# Fitting a helical minibinder to a lipocalin-like domain

How does a binder grip a surface where oily side chains lie beside positive charges? The target, a lipocalin-like domain-containing protein from Bacteroidota, poses this problem with strands that display aromatic rings, methionine and arginine, bordered by largely polar loops. Covering them displaces water, which suits the nonpolar groups but leaves the polar ones needing new partners.

Target sequence: MIKNFVGFILIYILVGSVHAQNTGSPCACCTDEYKQLDFWIGDWVVYSGGQMVGFNKITKIEADCVLRENWKSQVSSHSGTSYNFYDKNLRKWRHIWIGSDGISLDVRGDFKDKKMVMISDEIVDEKLNRVINKITWYNNPDGTVRQIWEQSKDGGLAYSTQWDGLYRRRK

Starting binder sequence: DFKKQLEHIRKLAEKYRKEGKDDPEKLKDGEFILDDTEDMVKENADKYTDEELKEFDSGMKELRKLV

Modelled complex:
């Protein structure tokens, strides 16, 4: 009597287990937070002060976990690369830039209200300035992107604009 | 007025024409810059006077001879 009852229970349990196997995401970087900077993906012509200054290509790599930027100035020999990713351990976006001038930026932050805002740690430079870098990406309704780099030299009390770029999609 | 922007585009067009002697794909960059600049001005035409737009069109016609 007990042996027959256990056999029926085991069969039912096995069927239930088969139907419940897809409870998780099959993709490590497919949840919404990983897509918050996707509006920046593309081939871009970039304007500053109303003048074309370069081309920038942003591609999604590493199984959609990373956006790679490849910047090439058209008004100088300056170029650079960045990696942009949602850091799962920090629960923040990061942007790590390295330019052909040897200058690097490491900023992190969050997406809110159609813009991505990232800020660096405070770094004391050789002139003893308390430097903070802030980069904001705006996702514009017309399909353009605006990227603004601001810098404080007084530990975040005042910021001045270092770069204000308007991205238009390369046709 | 468009004087500074047209001079900037002239410098880029001359750069791409020179580079295009060794890399023909660079000639496409020159054509693209002129096309995209015209599109941007057309998209914002209400911000300019008729005289400014005539100046721009005349300047762009000259610059297209470089590409």

The 67-residue binder meets this site with helices 1 and 2. All structures and outcomes here come from computational prediction, without experimental confirmation. Each trial mutates the best design so far, called the reference, and is compared with it.

## 1. F32G and T37R

On binder helix 2, F32 rests against target V45, F55 and R170, while T37 only grazes target Y47. The model predicts impaired binding for the pair, so the starting design remains the reference.

R37 gains a hydrogen bond to the backbone of target G50, but G32 makes no lasting contact. Lost packing and glycine's poor helix propensity may outweigh the gain, though neither mutation is tested alone.

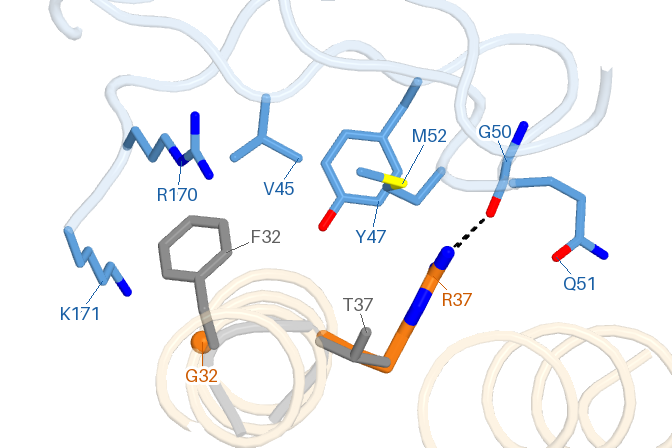
F32G and T37R near target V45, Y47, G50 and R170, with old side chains in gray, new ones in orange and target residues in blue. In every panel, a dashed line is a polar contact in that particular model; only those that persist from model to model count as bonds in the text.

## 2. E43W

Binder E43, further along helix 2, forms a salt bridge with target R168. Following E43W, the target is expected to be bound far worse than by the reference, and the mutation is dropped.

The variant cannot be placed reliably on the target. Tryptophan removes the negative charge and adds considerable bulk, and either could be costly beside this arginine.

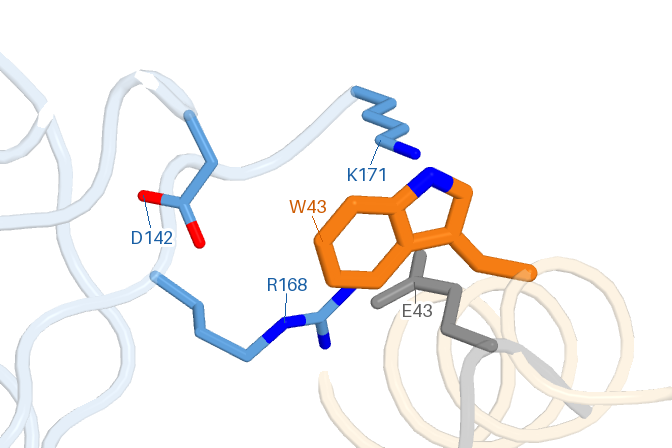
E43W beside target D142, R168 and K171.

## 3. D29V and D39E

On helix 2, binder D29 lies against target F55 and pairs with target R170, while binder D39 pairs with target K171. Together, the mutations are predicted to be highly detrimental to binding, and neither is kept.

No dependable arrangement of the complex emerges. D29V is the likelier cause because it removes a charge, although the extra length of E39 could also matter.

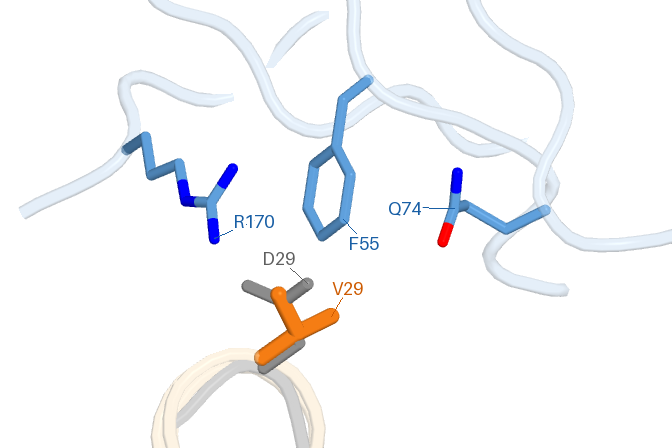
D29V, overlaid on the reference pose, with target F55, Q74 and R170.

## 4. I33V and D39K

Binder I33, on helix 2, contacts target M52 and F55, and binder D39 has its salt bridge to target K171. The computed effect of the two mutations is to strengthen binding, and this variant becomes the reference.

V33 keeps contact with target M52 alone, K39 sits near the similarly charged target R168, and binder K15 gains a hydrogen bond to target Q74. That bond may help, but reduced packing and an apparent repulsion do not explain an improvement. Neither mutation can be credited separately.

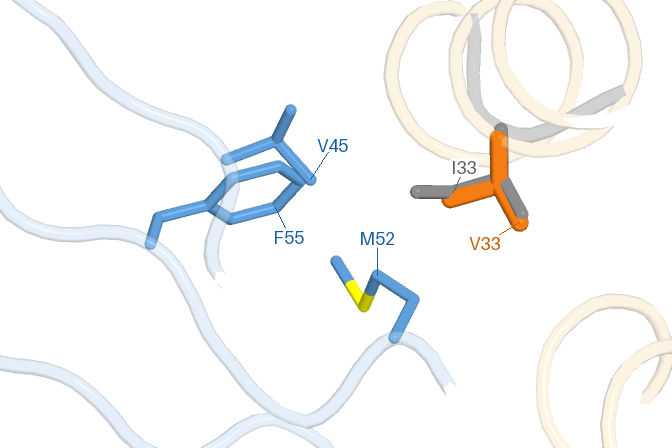
I33V among target V45, M52 and F55.

## 5. H8Q

On helix 1, binder H8 leans on target Q51 and hydrogen-bonds to the backbone of target M52. Set against the reference, the H8Q variant is predicted to be a much weaker binder, so histidine stays.

Q8 still touches target Q51, but the backbone bond disappears, as does the bond from binder K15 to target Q74. Glutamine can form hydrogen bonds too, so the rigid histidine ring probably offers better geometry here.

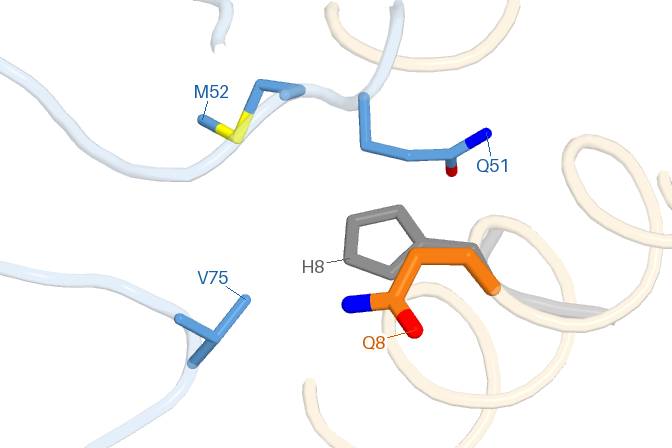
H8Q next to target Q51, M52 and V75.

## 6. L12F and D29E

Binder L12, on helix 1, nestles against target M52 and Q74, while binder D29 meets target F55 and R170. The model indicates severely impaired binding, and the reference is unchanged.

The variant finds no convincing position on the target. Both mutations preserve chemical character while adding size, so the ring may crowd its neighbours, the longer acid may misalign with target R170, or both.

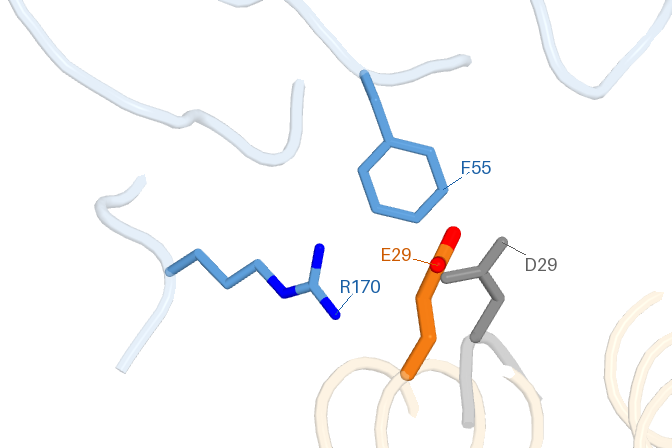
D29E with target F55 and R170.

## 7. Y16K and F32L

Binder Y16, on helix 1, both touches and hydrogen-bonds to target Q74, and binder F32 covers target V45, F55 and R170. After these mutations, the target is predicted to be held far less well, so both are discarded.

The modelled complex is too uncertain to reveal new contacts. Replacing both aromatic rings plausibly sacrifices packing, but the damage cannot be divided between them.

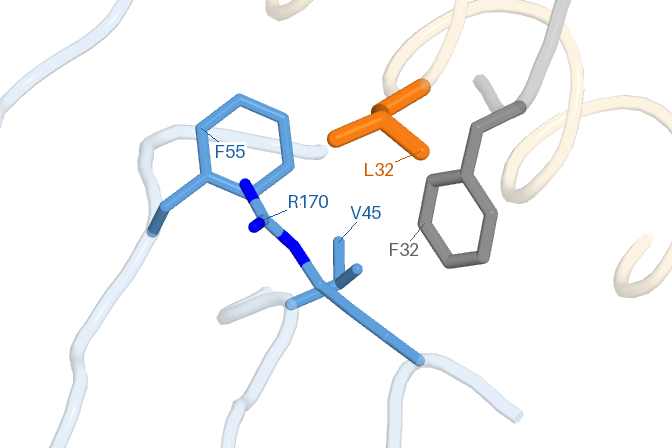
F32L facing target V45, F55 and R170.

## 8. Y16H and D36Q

Binder Y16 engages target Q74. On helix 2, binder D36 hydrogen-bonds to target Y47 and forms a salt bridge with target R168. The pair is computed to be strongly detrimental to binding and is not carried forward.

No trustworthy binding geometry results. Histidine may fall short of tyrosine's reach, and neutral glutamine cannot form a salt bridge, so either could account for the loss.

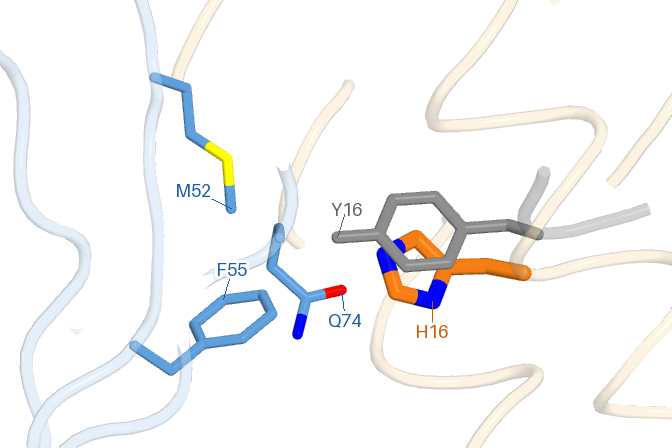
Y16H near target M52, F55 and Q74.

## 9. Q5L and V33M

Binder Q5, early in helix 1, hydrogen-bonds to the backbone of target G50, and binder V33 touches target M52. These mutations strengthen predicted binding, and both enter the reference.

L5 now lies against target Q51, and M33 keeps the contact with target M52. Binder H8 gains a hydrogen bond to target Q51, while binder L12 loses touch with target M52. Leucine's nonpolar surface and methionine's flexible reach may improve the fit, and methionine generally suits helices better than valine, but the individual contributions are unresolved.

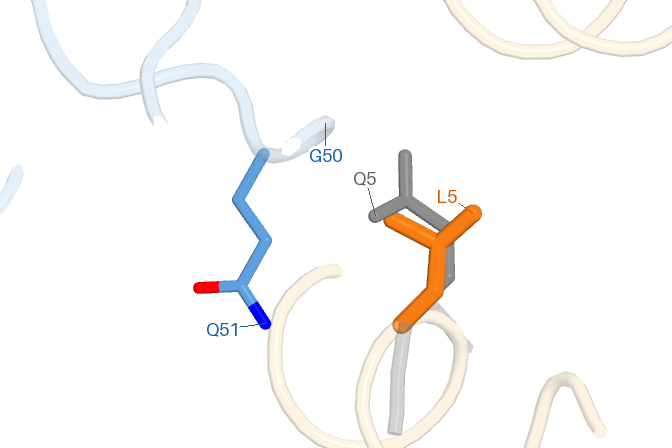
Q5L beside target G50 and Q51.

## 10. L5I and F32L

Binder L5 contacts target Q51, and binder F32 still sits against target V45, F55 and R170. Compared with the reference, this variant is modelled as a far weaker binder and is set aside.

Its placement on the target is unresolved. F32L has now appeared in two unfavourable pairs, which casts suspicion on it, although isoleucine's branching near the backbone could also disturb helix 1.

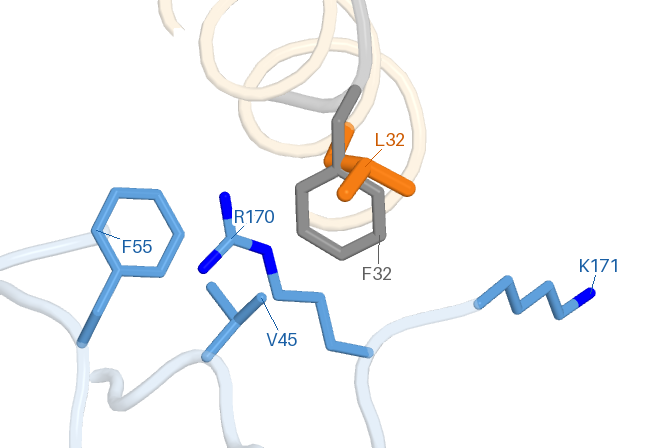
F32L with target V45, F55, R170 and K171.

## 11. F32S

Here the only residue changed is binder F32, whose ring meets target V45, F55 and R170. The prediction is greatly impaired binding, so the reference stands.

The model gives no reliable complex. Serine is probably too short to replace the ring's contacts, an interpretation that also fits the glycine variant in trial 1.

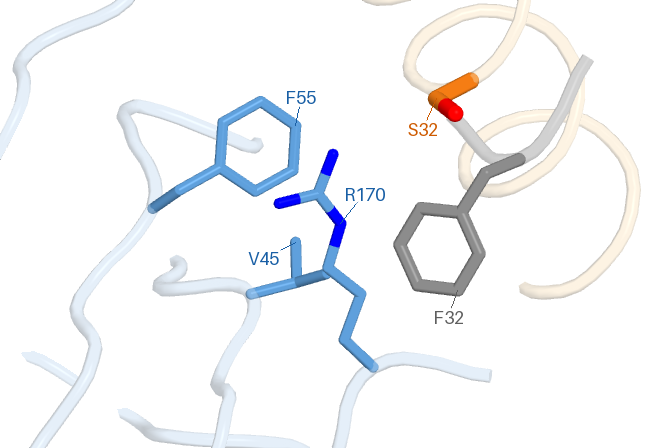
F32S opposite target V45, F55 and R170.

## 12. Y16D and D36E

Binder Y16 bonds to target Q74, while binder D36 touches and hydrogen-bonds to target Y47 and pairs with target R168. Following both mutations, the target is expected to be bound much more weakly, and neither is retained.

New contacts cannot be assigned with confidence. Aspartate lacks tyrosine's ring and reach, and glutamate may push its charge beyond the position that D36 occupies. Added negative charge seems insufficient in itself, even at this basic site.

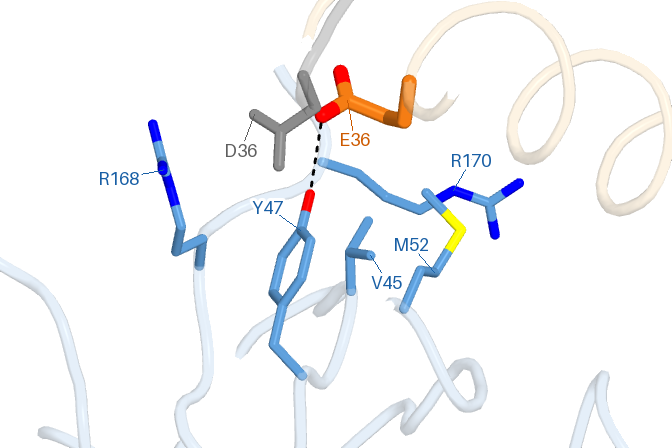
D36E among target V45, Y47, M52, R168 and R170.

## 13. M40Q

Binder M40, on helix 2, lies across target Y47, G50 and R168. Relative to the reference, M40Q is predicted to be very harmful to binding, and methionine is kept.

Q40 still reaches target Y47 and R168 but no longer target G50. So modest a change in contacts hardly explains so large an effect. The cost may lie in shielding a polar amide from water where a nonpolar side chain fits comfortably.

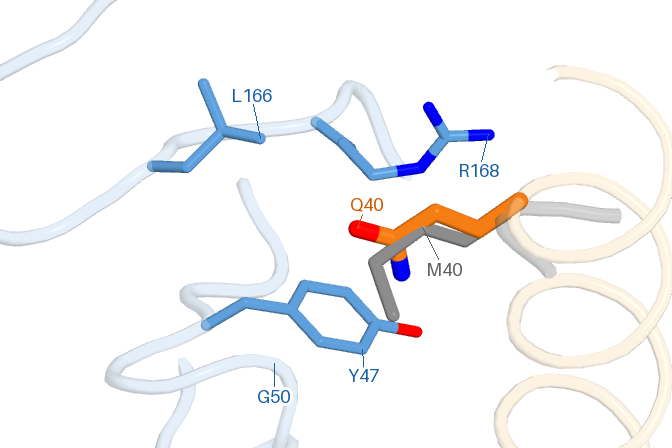
M40Q against target Y47, G50, L166 and R168.

## 14. F32L

Leucine alone now replaces binder F32, the partner of target V45, F55 and R170. Its computed effect is to weaken binding sharply, and it is rejected.

Again the binder has no well-defined position. F32L could therefore be enough to explain trials 7 and 10, though that does not clear Y16K or L5I. Hydrophobicity apparently does not suffice here, perhaps because branched leucine lacks the necessary reach or shape.

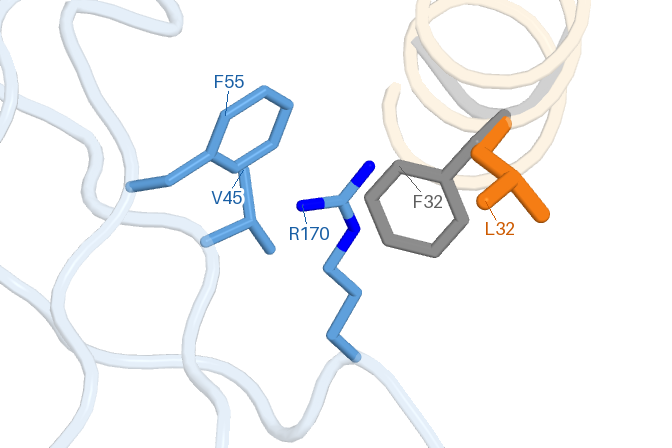
F32L, overlaid on the reference pose, with target V45, F55 and R170.

## 15. L12N and Y16W

Binder L12 and Y16, a turn apart on helix 1, both contact target Q74, with Y16 also supplying a hydrogen bond. Set against the reference, the variant is predicted to be a much poorer binder, and both mutations are dropped.

The prediction settles on no credible interface. Asparagine makes a nonpolar position polar, while tryptophan adds bulk and removes the hydroxyl, and either might spoil the fit around target Q74.

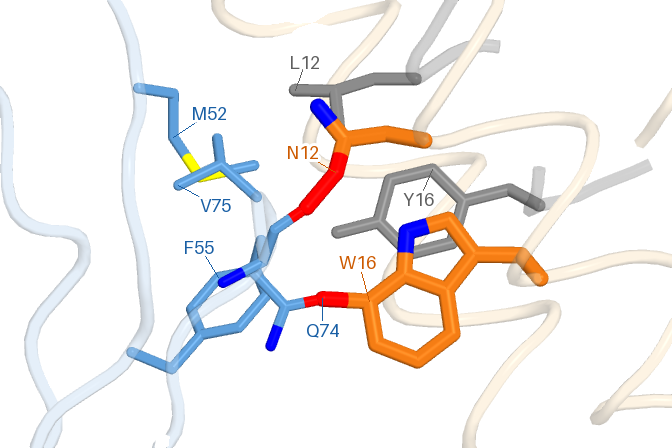
L12N and Y16W near target M52, F55, Q74 and V75.

## 16. F32Q

Glutamine replaces the ring of binder F32, which rests on target V45, F55 and R170. The model predicts improved binding, and the variant becomes the reference.

Q32 hydrogen-bonds to the backbone of target R169 and K171 and lies along target R170 and K171. Glutamine seems to combine sufficient reach with an amide that can engage the backbone, a combination that glycine, serine and leucine lack.

Elsewhere, binder L12 regains target M52, binder Y16 meets target F55, and binder K26 comes near the similarly charged target R170. Binder H8 loses its hydrogen bond to target Q51, and binder D36 its salt bridge to target R168, so the gain may reflect a broader readjustment.

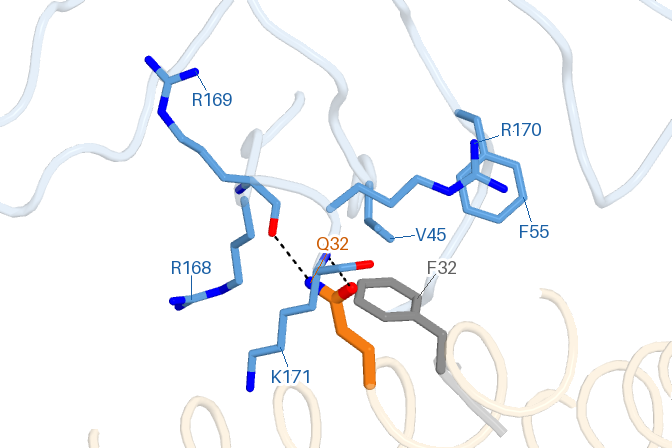
F32Q with target V45, F55 and R168 through K171.

## 17. D36A

Binder D36 now hydrogen-bonds to target Y47 and touches target Y47 and R168. Following D36A, the target is predicted to be bound far worse than by the reference, so aspartate stays.

No reliable bound arrangement is found. Since the reference already lacks this residue's salt bridge, the loss probably reflects its hydrogen bond, its packing or a longer-range attraction to the basic surface.

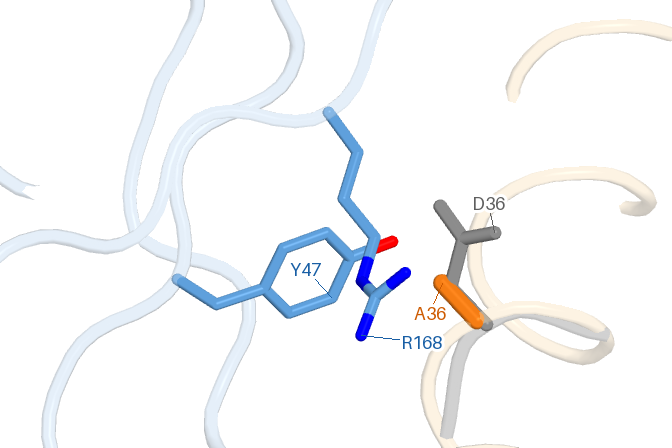
D36A, overlaid on the reference pose, with target Y47 and R168.

## What this target wants from a binder

The best design is the variant from trial 16, which differs from the start by Q5L, F32Q, I33M (by way of valine) and D39K. It is predicted to bind far better than the starting design, with a confidently modelled interface.

Final binder sequence: DFKKLLEHIRKLAEKYRKEGKDDPEKLKDGEQMLDDTEKMVKENADKYTDEELKEFDSGMKELRKLV

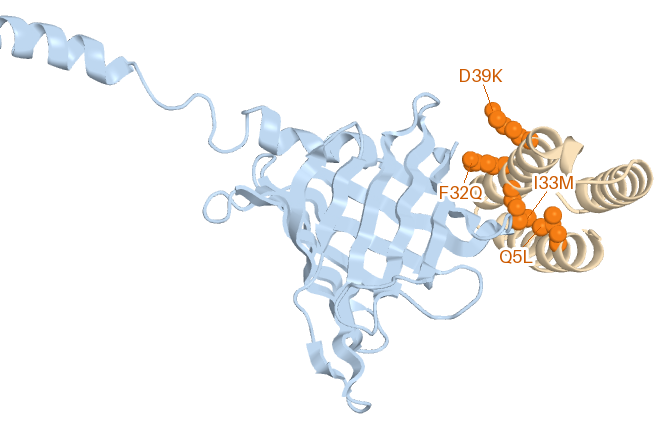
The final complex, with the target in pale blue, the binder in pale orange and side chains that differ from the start as orange spheres.

On binder helix 1, the predictions favor histidine at position 8, bonded to the backbone of target M52. They also support leucine at 5 against target Q51, leucine at 12 against target M52 and Q74, and tyrosine at 16 bonded to target Q74, although these three preferences rest on paired mutations.

On helix 2, they favor glutamine at 32 reaching the target backbone, aspartate at 36 bonded to target Y47, methionine at 40 over target Y47 and R168, and glutamate at 43 paired with target R168. Aspartate at 29 beside target R170 and methionine at 33 against target M52 have support only from paired mutations. Position 39 apparently need not be acidic.

The predictions argue against small side chains or leucine at binder position 32, glutamine at 8 or 40, and trading the acids at 36 and 43 for nonpolar groups such as alanine and tryptophan. Overall, they favor nonpolar packing alongside precisely placed polar groups, with each side chain judged by reach and shape as well as chemical class.